Engineer: One aspartate stands out on this target. It sits in a helix, and an arginine from the binder's first loop reaches it. The target is the C-terminal domain-containing protein of a Bacillales TnsA endonuclease, and the binder is a nanobody, numbered sequentially along its chain.

Target: MTELEIPKTLTRNISYIHDYYDIQQYDAFQNINSQTIEDLALELLKRVIDKDRSIREITSLFDKEVHLPFGSGMTLFYHLLAQNIIQIDMLKPLNVEETMVIQTL

Starting nanobody: QVQLVESGGGLVQAGGSLRLSCAASGSTGPIWRMGWYRQAPGKQRELVAAILLSGDIYYADSVKGRFTLSRDNAKNTVYLQMNSLKPEDTAVYYCNVQTRDEYWGQGTQVTVSS

The predicted pose of the binder on its target:
């Protein structure tokens, strides 16, 4: 009996990103209202369209600029992915240390 | 600790102009959003205009083309230039500054007589 195979990379990426839909569960965002969180996410979006830097670099610079704890910008990046505001090739491993092909829709 | 000082409200005839100002003092850190809300009697507080971290400015549809938000970076001050005022613009106008924390001014009354 043959079952359909689901690529392990796709399943891992979906599972990893799923928890970022409810961003207020994370400490850095618990006391920030949802409209302000979405404003910050859109400001980050403007920066991730620039393909000259890795996502790690972009989110790290963002954290410094807005005075949020380390990792906050990365959390916002995954939030944008969870909301389907940005899209990446989910069949490849998420590699935030290099430039990534990111599509907006 | 951030303190907001609002000024510029008052009574004006329809078609007139007013300029509101809001100065933020104290140690703000980065300002994520700064702008103005208003609340008319019996209505909910609504966003009028805001300047974002990127410098982009958003306006409510009801004021677009008539109101202009600007910022003096040296003074940490925003201005709301209100032209072609209508009686329906009558409200208490509140300065709002969003950093990691949210700050509100005390409000300034704008009254537009017909």
């Amino acid at each position: 009996m043959t079952e359909l195979e689901i690529p392990k990379t796709l399943t891992r990426n979906i599972s990893y990103i799923h928890d970022y839909y409810d961003i207020q569960q994370y400490d850095a965002f618990q006391n920030i209202n949802s409209q302000t969180i979405e404003d910050l996410a859109l400001e980050l979006l403007k920066r991730v369209i620039d393909k000259d830097r890795s996502i790690r670099e972009i989110t790290s610079l963002f954290d410094k600029e807005v005075h949020l704890p380390f990792g906050s910008g990365m959390t916002l990046f995954y939030h944008l992915l969870a909301q389907n505001i940005i899209q990446i090739d989910m069949l490849k491993p998420l590699n935030v240390e290099e430039t990534m092909v990111i599509q907006t829709l | 600790q951030v303190q907001l000082v609002e000024s510029g409200g008052g009574l004006v005839q329809a078609g007139g102009s007013l300029r509101l100002s809001c100065a933020a003092s104290g140690s703000t850190g980065p300002i994520w959003r700064m702008g103005w809300y208003r609340q008319a009697p019996g209505k909910q507080r609504e966003l009028v205009a805001a300047i974002l971290l990127s410098g982009d400015i958003y306006y409510a549809d009801s004021v677009k083309g008539r109101f202009t938000l600007s910022r003096d970076n040296a003074k940490n001050t925003v201005y709301l230039q209100m032209n072609s005022l209508k009686p329906e613009d009558t409200a208490v106008y509140y300065c709002n500054v969003q950093t990691r924390d949210e700050y509100w001014g005390q409000g300034t009354q704008v009254t537009v007589s017909s």

The aspartate is target D39, and the arginine is binder R33. What else is at the interface?

Analyst: Greasy target residues lie close by, among them L40, V66 and L68, and so do the acidic E43 and E65. Binder W32 in CDR1 covers I32, T36, L40, V66 and L68, while CDR2 meets target E43 and K46. All of these structures are modelled, and any gain or loss in binding discussed here is a computed forecast, not a laboratory result.

Engineer: The first candidate is R33S, in CDR1. R33 forms a salt bridge with target D39. What happens with serine there?

Analyst: Predicted binding is reduced, so the starting nanobody remains the working design. S33 comes with no dependable modelled placement, so there are no new contacts to read. The likely reason is charge: serine is short and neutral and cannot pair with D39 as arginine does.

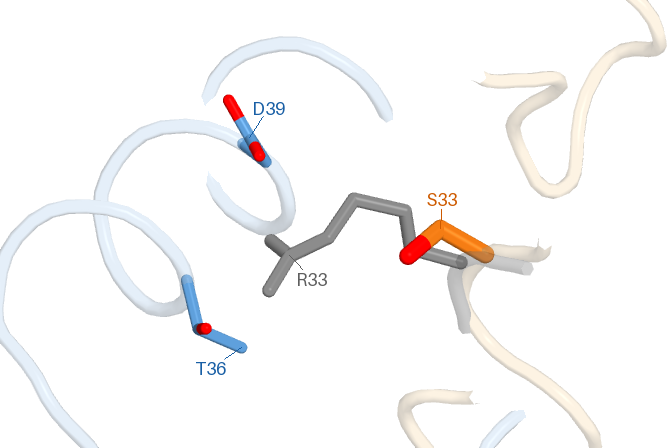
Close-up of R33S with target T36 and D39; the old side chain is gray, the new one orange and the target's residues blue. Only one of the repeated predictions is pictured each time, with dashes for its possible hydrogen bonds; only those that persist from model to model count as bonds in the text.

Engineer: Next is D56T, in CDR2. D56 makes a salt bridge with target K46. Does threonine hold up?

Analyst: Predicted affinity increases by a large margin, and D56T joins the working design. T56 keeps a hydrogen bond to K46, and neighboring L52 now packs against target D39. Losing a salt bridge would not suggest this gain. One inference is that removing a negative charge eases repulsion from acidic target residues nearby, such as E43.

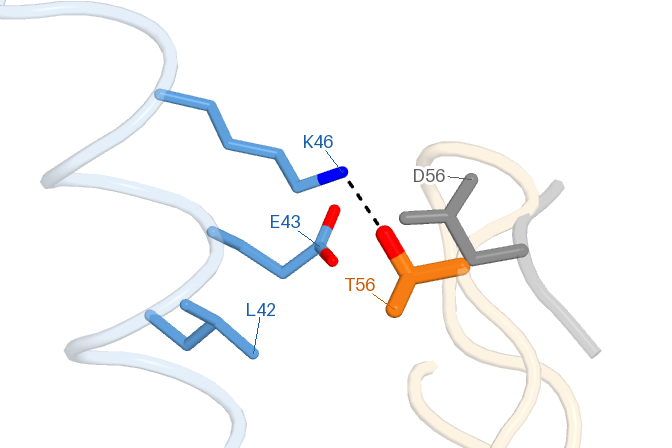
Close-up of D56T with target L42, E43 and K46.

Engineer: Now a double mutation in CDR2, L53A/Y58F. L53 lies against target E65, and Y58 only grazes D39. What does the pair do?

Analyst: The pair is computed to be favorable, a plain gain, and both mutations are carried forward. A53 rests on V66 and H67, while F58 covers D39 and L42. The binder also settles differently: W32 gains A28 and H67, including a hydrogen bond to the H67 backbone, but loses T36, and P30 gives up V66 and H67. A smaller residue at 53 and a less polar ring at 58 may both suit the new pose, but the two shares cannot be separated.

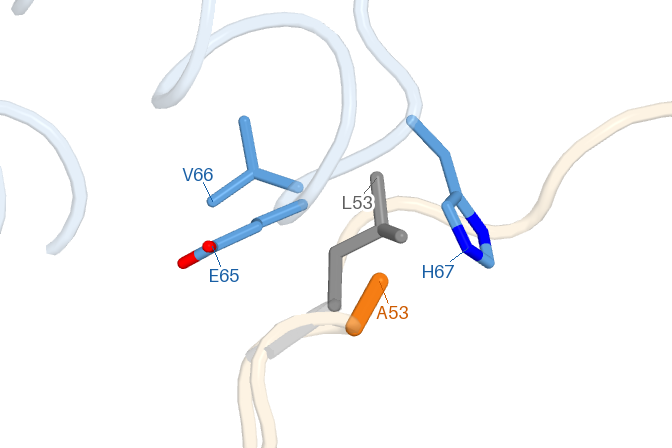
Close-up of L53A with target E65, V66 and H67, the old binder laid onto the new pose.

Engineer: Position 58 again, with F58R. The phenylalanine packs on D39 and L42. Could a positive charge use that aspartate better?

Analyst: Predicted affinity is lower, so F58 stays in the working design. R58 does form a salt bridge with D39, but the pose shifts: W32 loses A28 and H67 and regains T36, and P30 returns to V66 and H67. R33 already serves D39, so a second positive charge there probably adds crowding and repulsion more than grip.

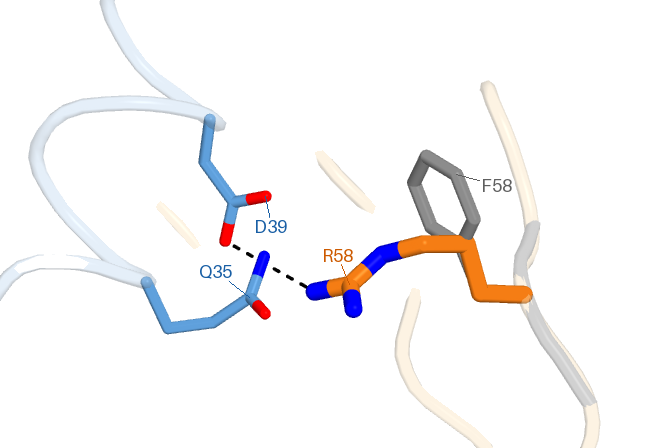
Close-up of F58R with target Q35 and D39, the old binder laid onto the new pose.

Engineer: And F58K? The old contacts are the same, D39 and L42, but lysine is a different carrier of positive charge.

Analyst: This mutation is predicted to diminish binding severely, and the working design is unchanged. K58 also pairs with D39, and the contacts of W32 and P30 rearrange just as they do with arginine. The same inference fits: two positive charges share one aspartate. The listed contacts do not say why lysine fares worse than arginine.

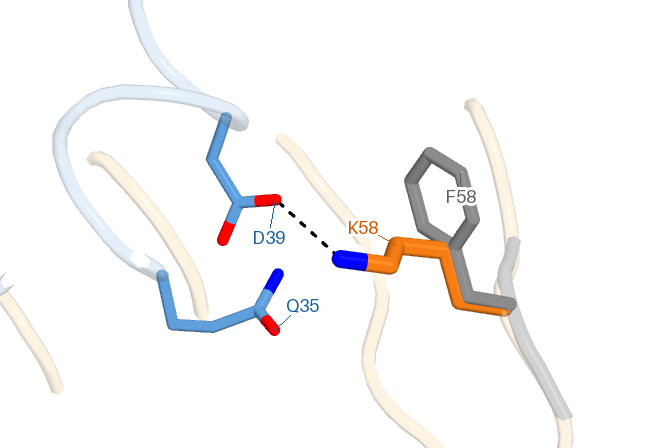
Close-up of F58K with target Q35 and D39, the old binder laid onto the new pose.

Engineer: S54F puts a large ring in CDR2. S54 packs on target E65 and shares a backbone-to-backbone hydrogen bond with it. Is there room?

Analyst: Predicted binding is greatly reduced, and S54 stays. F54 actually touches more of the target: E43, R47, F62, E65 and V66, with a backbone hydrogen bond to E43. Yet the pose shifts, and W32 loses A28 and H67 while picking up T36 and L40. The ring is probably too bulky for the arrangement that serine allows, so added contact alone is no guide here.

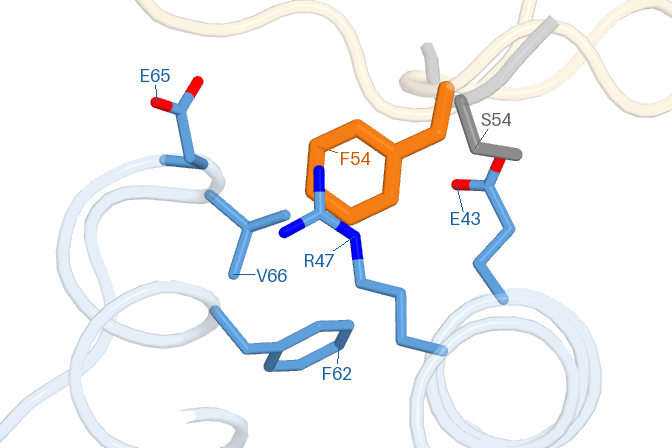
Close-up of S54F with target E43, R47, F62, E65 and V66, the old binder laid onto the new pose.

Engineer: Another double, A53G/F58R. A53 packs on V66 and H67, and F58 on D39 and L42.

Analyst: The pair is computed to be unfavorable, and neither mutation is kept. G53 only brushes E43, while R58 again bridges to D39 and the pose moves as it does with F58R alone. That single mutation already lowers predicted affinity, so it may account for the loss. What glycine contributes is unresolved.

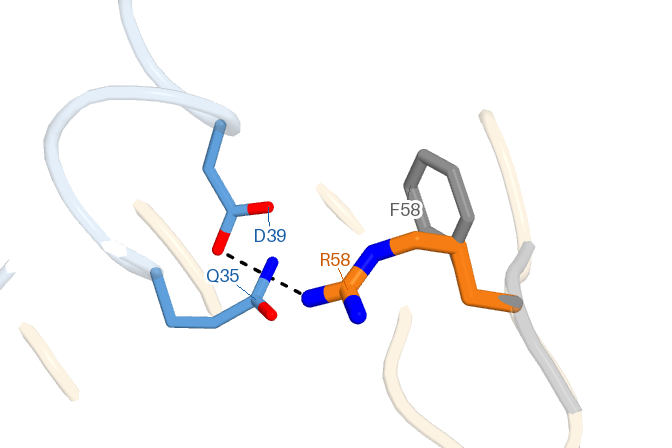
Close-up of F58R, from the candidate A53G/F58R, with target Q35 and D39, the old binder laid onto the new pose.

Engineer: Back to the arginine, with R33H. In the working design R33 packs on Q35 and T36, hydrogen-bonds to T36 and keeps its salt bridge with D39. Can histidine stand in?

Analyst: Predicted affinity decreases sharply, and R33 remains. The model gives H33 no reliable seat on the target. Histidine is shorter than arginine and often uncharged, so it is likely a poor substitute beside D39, in line with the result for serine.

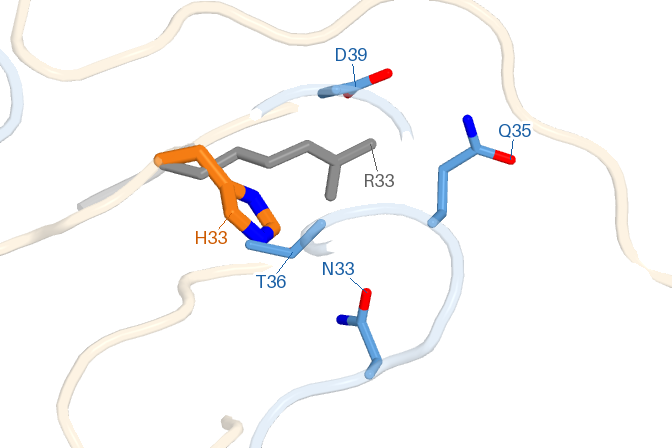
Close-up of R33H with target N33, Q35, T36 and D39, the variant laid onto the earlier design's pose.

Engineer: L52N is a change of polarity in CDR2. L52 packs on D39, L40 and E43.

Analyst: Far weaker binding is predicted, and the leucine stays in the working design. The complex with N52 has no trustworthy arrangement, so no replacement contacts can be named. A polar side chain probably gives up the greasy contact that leucine offers L40.

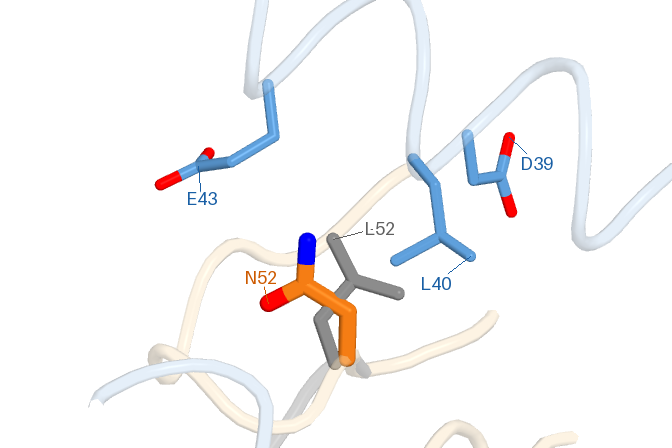
Close-up of L52N with target D39, L40 and E43, the variant laid onto the earlier design's pose.

Engineer: W32I removes the big ring of CDR1. W32 covers target A28, I32, H67 and L68, and its side chain hydrogen-bonds to the H67 backbone. That looks like a lot to give up.

Analyst: Even so, the mutation is predicted to boost binding, a plain gain, and W32I enters the working design. Binder I32 packs on L40, H67 and L68. Around it, P30 regains H67, and the backbone of binder I31 hydrogen-bonds to H67, while N96 loses a hydrogen bond to target N33. A compact greasy side chain may simply fit this patch better than a large ring.

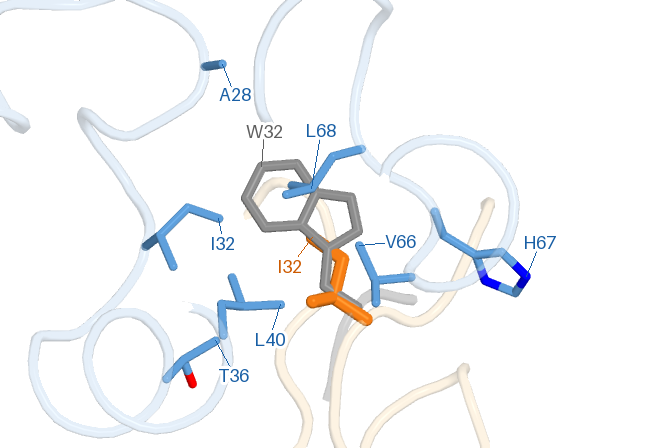
Close-up of W32I with target A28, I32, T36, L40, V66, H67 and L68.

Engineer: In CDR3, T99I. T99 just skims target I32. Might a greasier residue hold it better?

Analyst: Predicted binding is reduced, and T99 is retained. I99 makes no lasting contact with the target at all. With so little touching before or after, the contacts do not explain the loss.

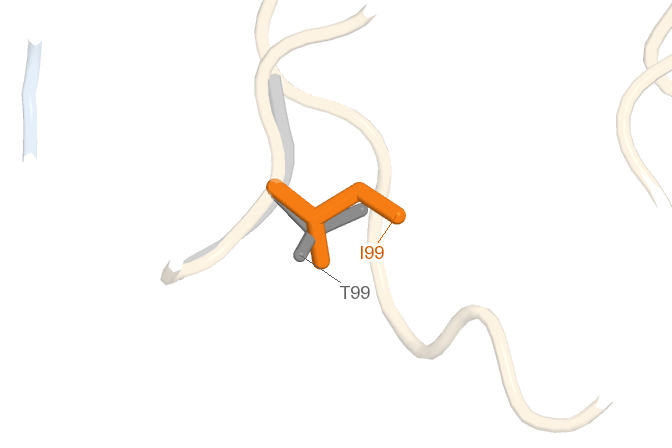
Close-up of T99I, with no target residue close enough to be drawn.

Engineer: L52I is a gentler change than asparagine. L52 still packs on D39, L40 and E43.

Analyst: Predicted affinity is essentially unchanged, so the working design keeps leucine. I52 packs only on E43, but S54 gains a hydrogen bond to E43. Isoleucine is as greasy as leucine and similar in size, which probably explains why it is tolerated.

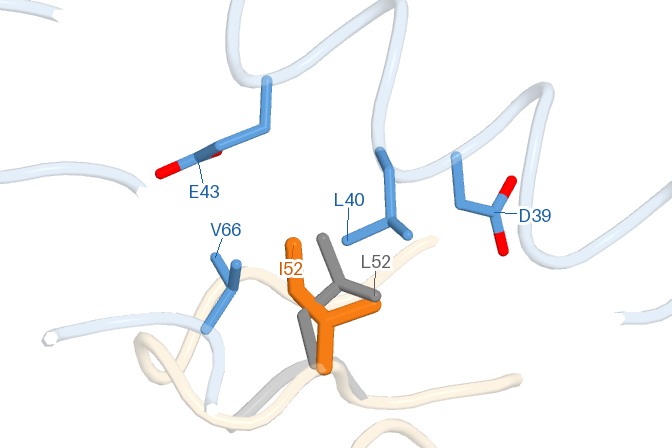
Close-up of L52I with target D39, L40, E43 and V66.

Engineer: F58S strips the ring from position 58, where phenylalanine packs on D39 and L42.

Analyst: Neither gain nor loss of note is predicted, and F58 stays. S58 swaps the packing for a hydrogen bond to D39, and S54 gains one to E43. Those polar contacts may offset the lost ring. Serine also brings no positive charge, unlike the arginine and lysine variants.

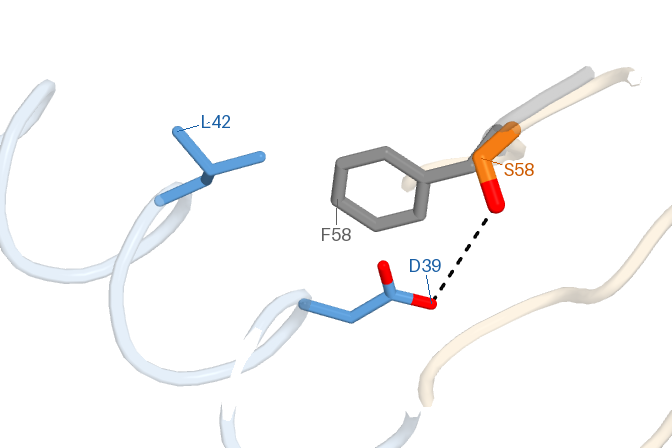
Close-up of F58S with target D39 and L42.

Engineer: S54A makes a small change at a small residue. S54 packs on E65 and bonds to it backbone to backbone.

Analyst: Predicted binding drops steeply, and serine remains in place. A54 is left without a dependable modelled position. Alanine lacks serine's hydroxyl, and that lost polarity may matter, but the backbone bond to E65 does not itself require a serine, so the contacts explain this only in part.

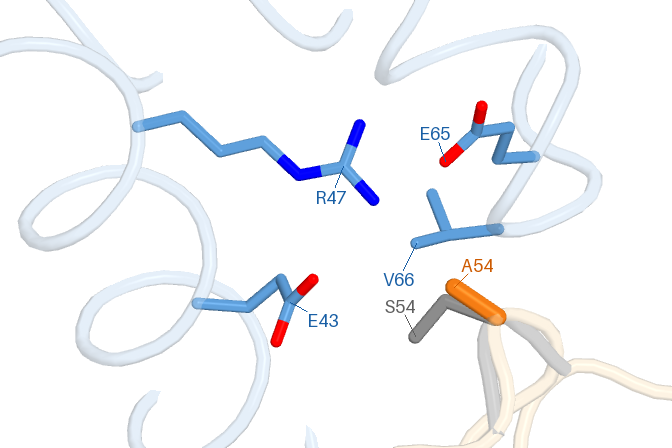
Close-up of S54A with target E43, R47, E65 and V66, the variant laid onto the earlier design's pose.

Engineer: L52I/T99I joins two mutations already seen singly. L52 packs on D39, L40 and E43; T99 only brushes target I32.

Analyst: Together they are computed to be strongly unfavorable, and neither is adopted. The model finds no convincing placement for either new side chain. L52I alone leaves predicted binding level and T99I alone lowers it, yet the pair fares worse than either. The contacts do not show why.

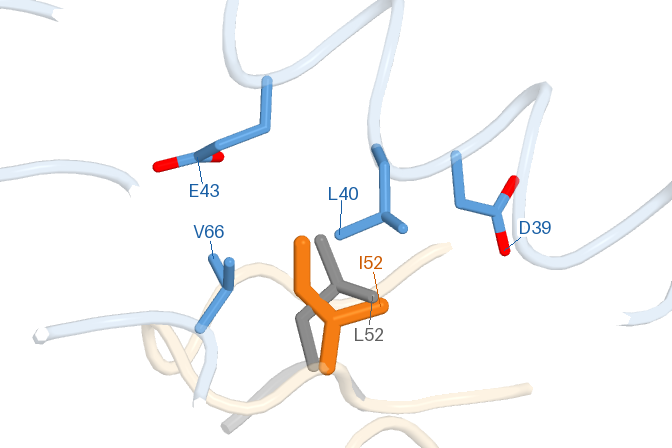
Close-up of L52I, from the candidate L52I/T99I, with target D39, L40, E43 and V66, the variant laid onto the earlier design's pose.

Engineer: R100P, also in CDR3. R100 lightly touches target N31 and I32. Does the charge matter?

Analyst: Predicted binding is unchanged, and R100 stays. P100 has the same light touch on N31 and I32, and N96 gains a hydrogen bond to target N33. The arginine makes no salt bridge here, so losing its charge probably costs little.

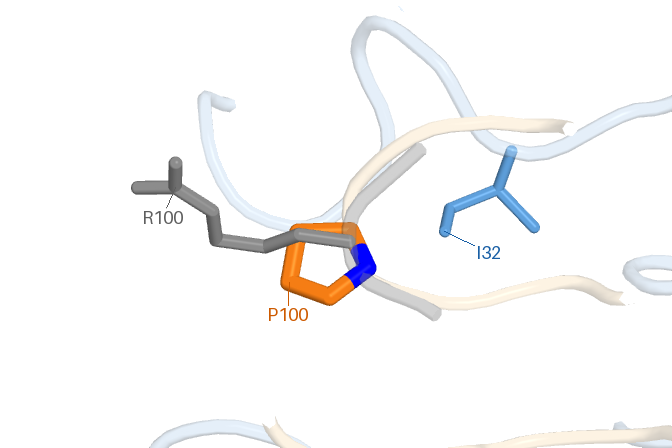
Close-up of R100P with target I32.

Engineer: L52P keeps position 52 nonpolar but changes its shape. The leucine packs on D39, L40 and E43.

Analyst: Predicted affinity is much lower, and L52 holds its place. No believable pose emerges for P52. Proline is rigid and constrains the backbone, which probably disturbs the loop, so being nonpolar is not enough at this position.

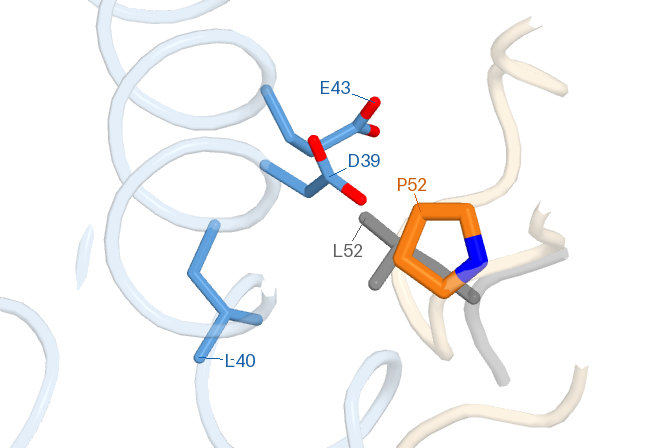
Close-up of L52P with target D39, L40 and E43, the variant laid onto the earlier design's pose.

Engineer: L52I/D101N combines CDR2 and CDR3. L52 has its usual three contacts, and D101 hydrogen-bonds to target N31.

Analyst: The forecast stays level, and the working design is not altered. I52 packs on E43, S54 gains a hydrogen bond to E43, and N101 keeps the bond to N31. Asparagine is polar like aspartate, so it can plausibly do the same job without the charge.

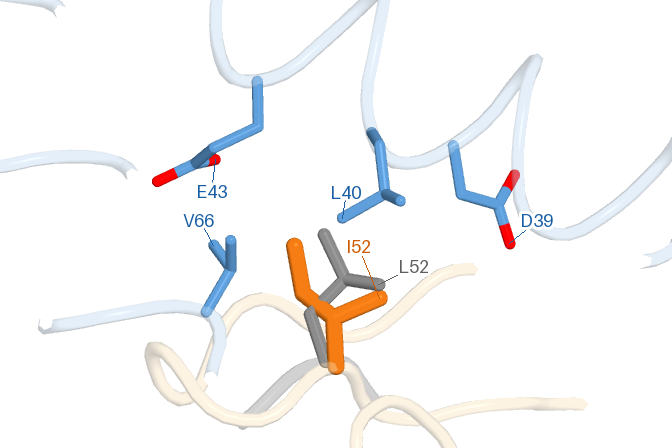
Close-up of L52I, from the candidate L52I/D101N, with target D39, L40, E43 and V66.

Engineer: N96L/E102I makes CDR3 greasier at two places. N96 lightly touches target N33, and E102 packs on N33 and hydrogen-bonds to it.

Analyst: Much weaker binding is predicted, and both original residues stay. Neither L96 nor I102 has a dependable position in the model. Greasy side chains cannot replace hydrogen bonds to a polar asparagine, which may be the cause, though the pair does not reveal which mutation does the harm.

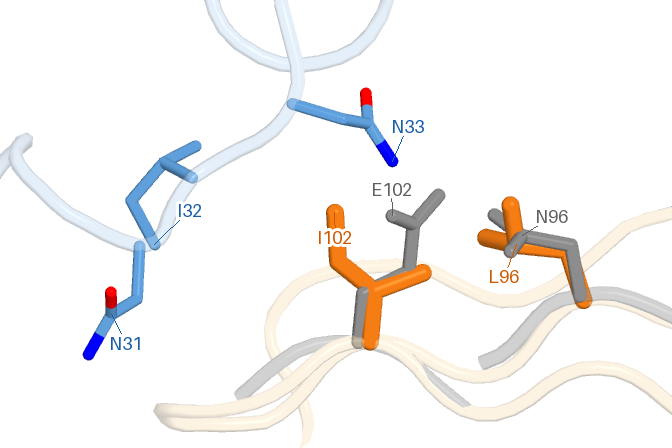
Close-up of N96L/E102I with target N31, I32 and N33, the variant laid onto the earlier design's pose.

Engineer: Which design stands at the end, and how does it compare with the start?

Analyst: It is the starting nanobody with W32I/L53A/D56T/Y58F, and its predicted affinity is far higher than the start's.

Final nanobody: QVQLVESGGGLVQAGGSLRLSCAASGSTGPIIRMGWYRQAPGKQRELVAAILASGTIFYADSVKGRFTLSRDNAKNTVYLQMNSLKPEDTAVYYCNVQTRDEYWGQGTQVTVSS

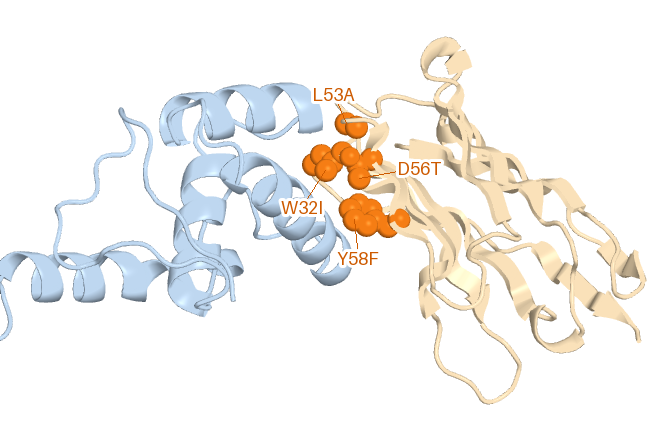
The whole final complex, with the target pale blue, the binder pale orange and the side chains that differ from the start as orange spheres.

Engineer: So what does this target want from a binder?

Analyst: The predictions favor one well-placed positive charge at D39. R33 supplies it, and neither serine nor histidine replaces it. A second positive charge at position 58 is disfavored, whereas phenylalanine and serine there come out level.

Beside that charge, the target's greasy patch favors compact nonpolar side chains. Isoleucine at 32 is preferred to tryptophan over L40, H67 and L68. Position 52 accepts leucine or isoleucine, but not asparagine or proline. Alanine at 53 arrives together with Y58F, so its own value is less certain.

Near E43 and E65, the forecasts favor small, polar, uncharged residues: serine at 54, where both phenylalanine and alanine do badly, and threonine rather than aspartate at 56. Along the target's N31 to N33 loop, CDR3 does best staying polar. D101 or asparagine can bond to N31, and E102 bonds to N33. Making 96 and 102 greasy together is best avoided, as is isoleucine at 99, even though T99 hardly meets the target.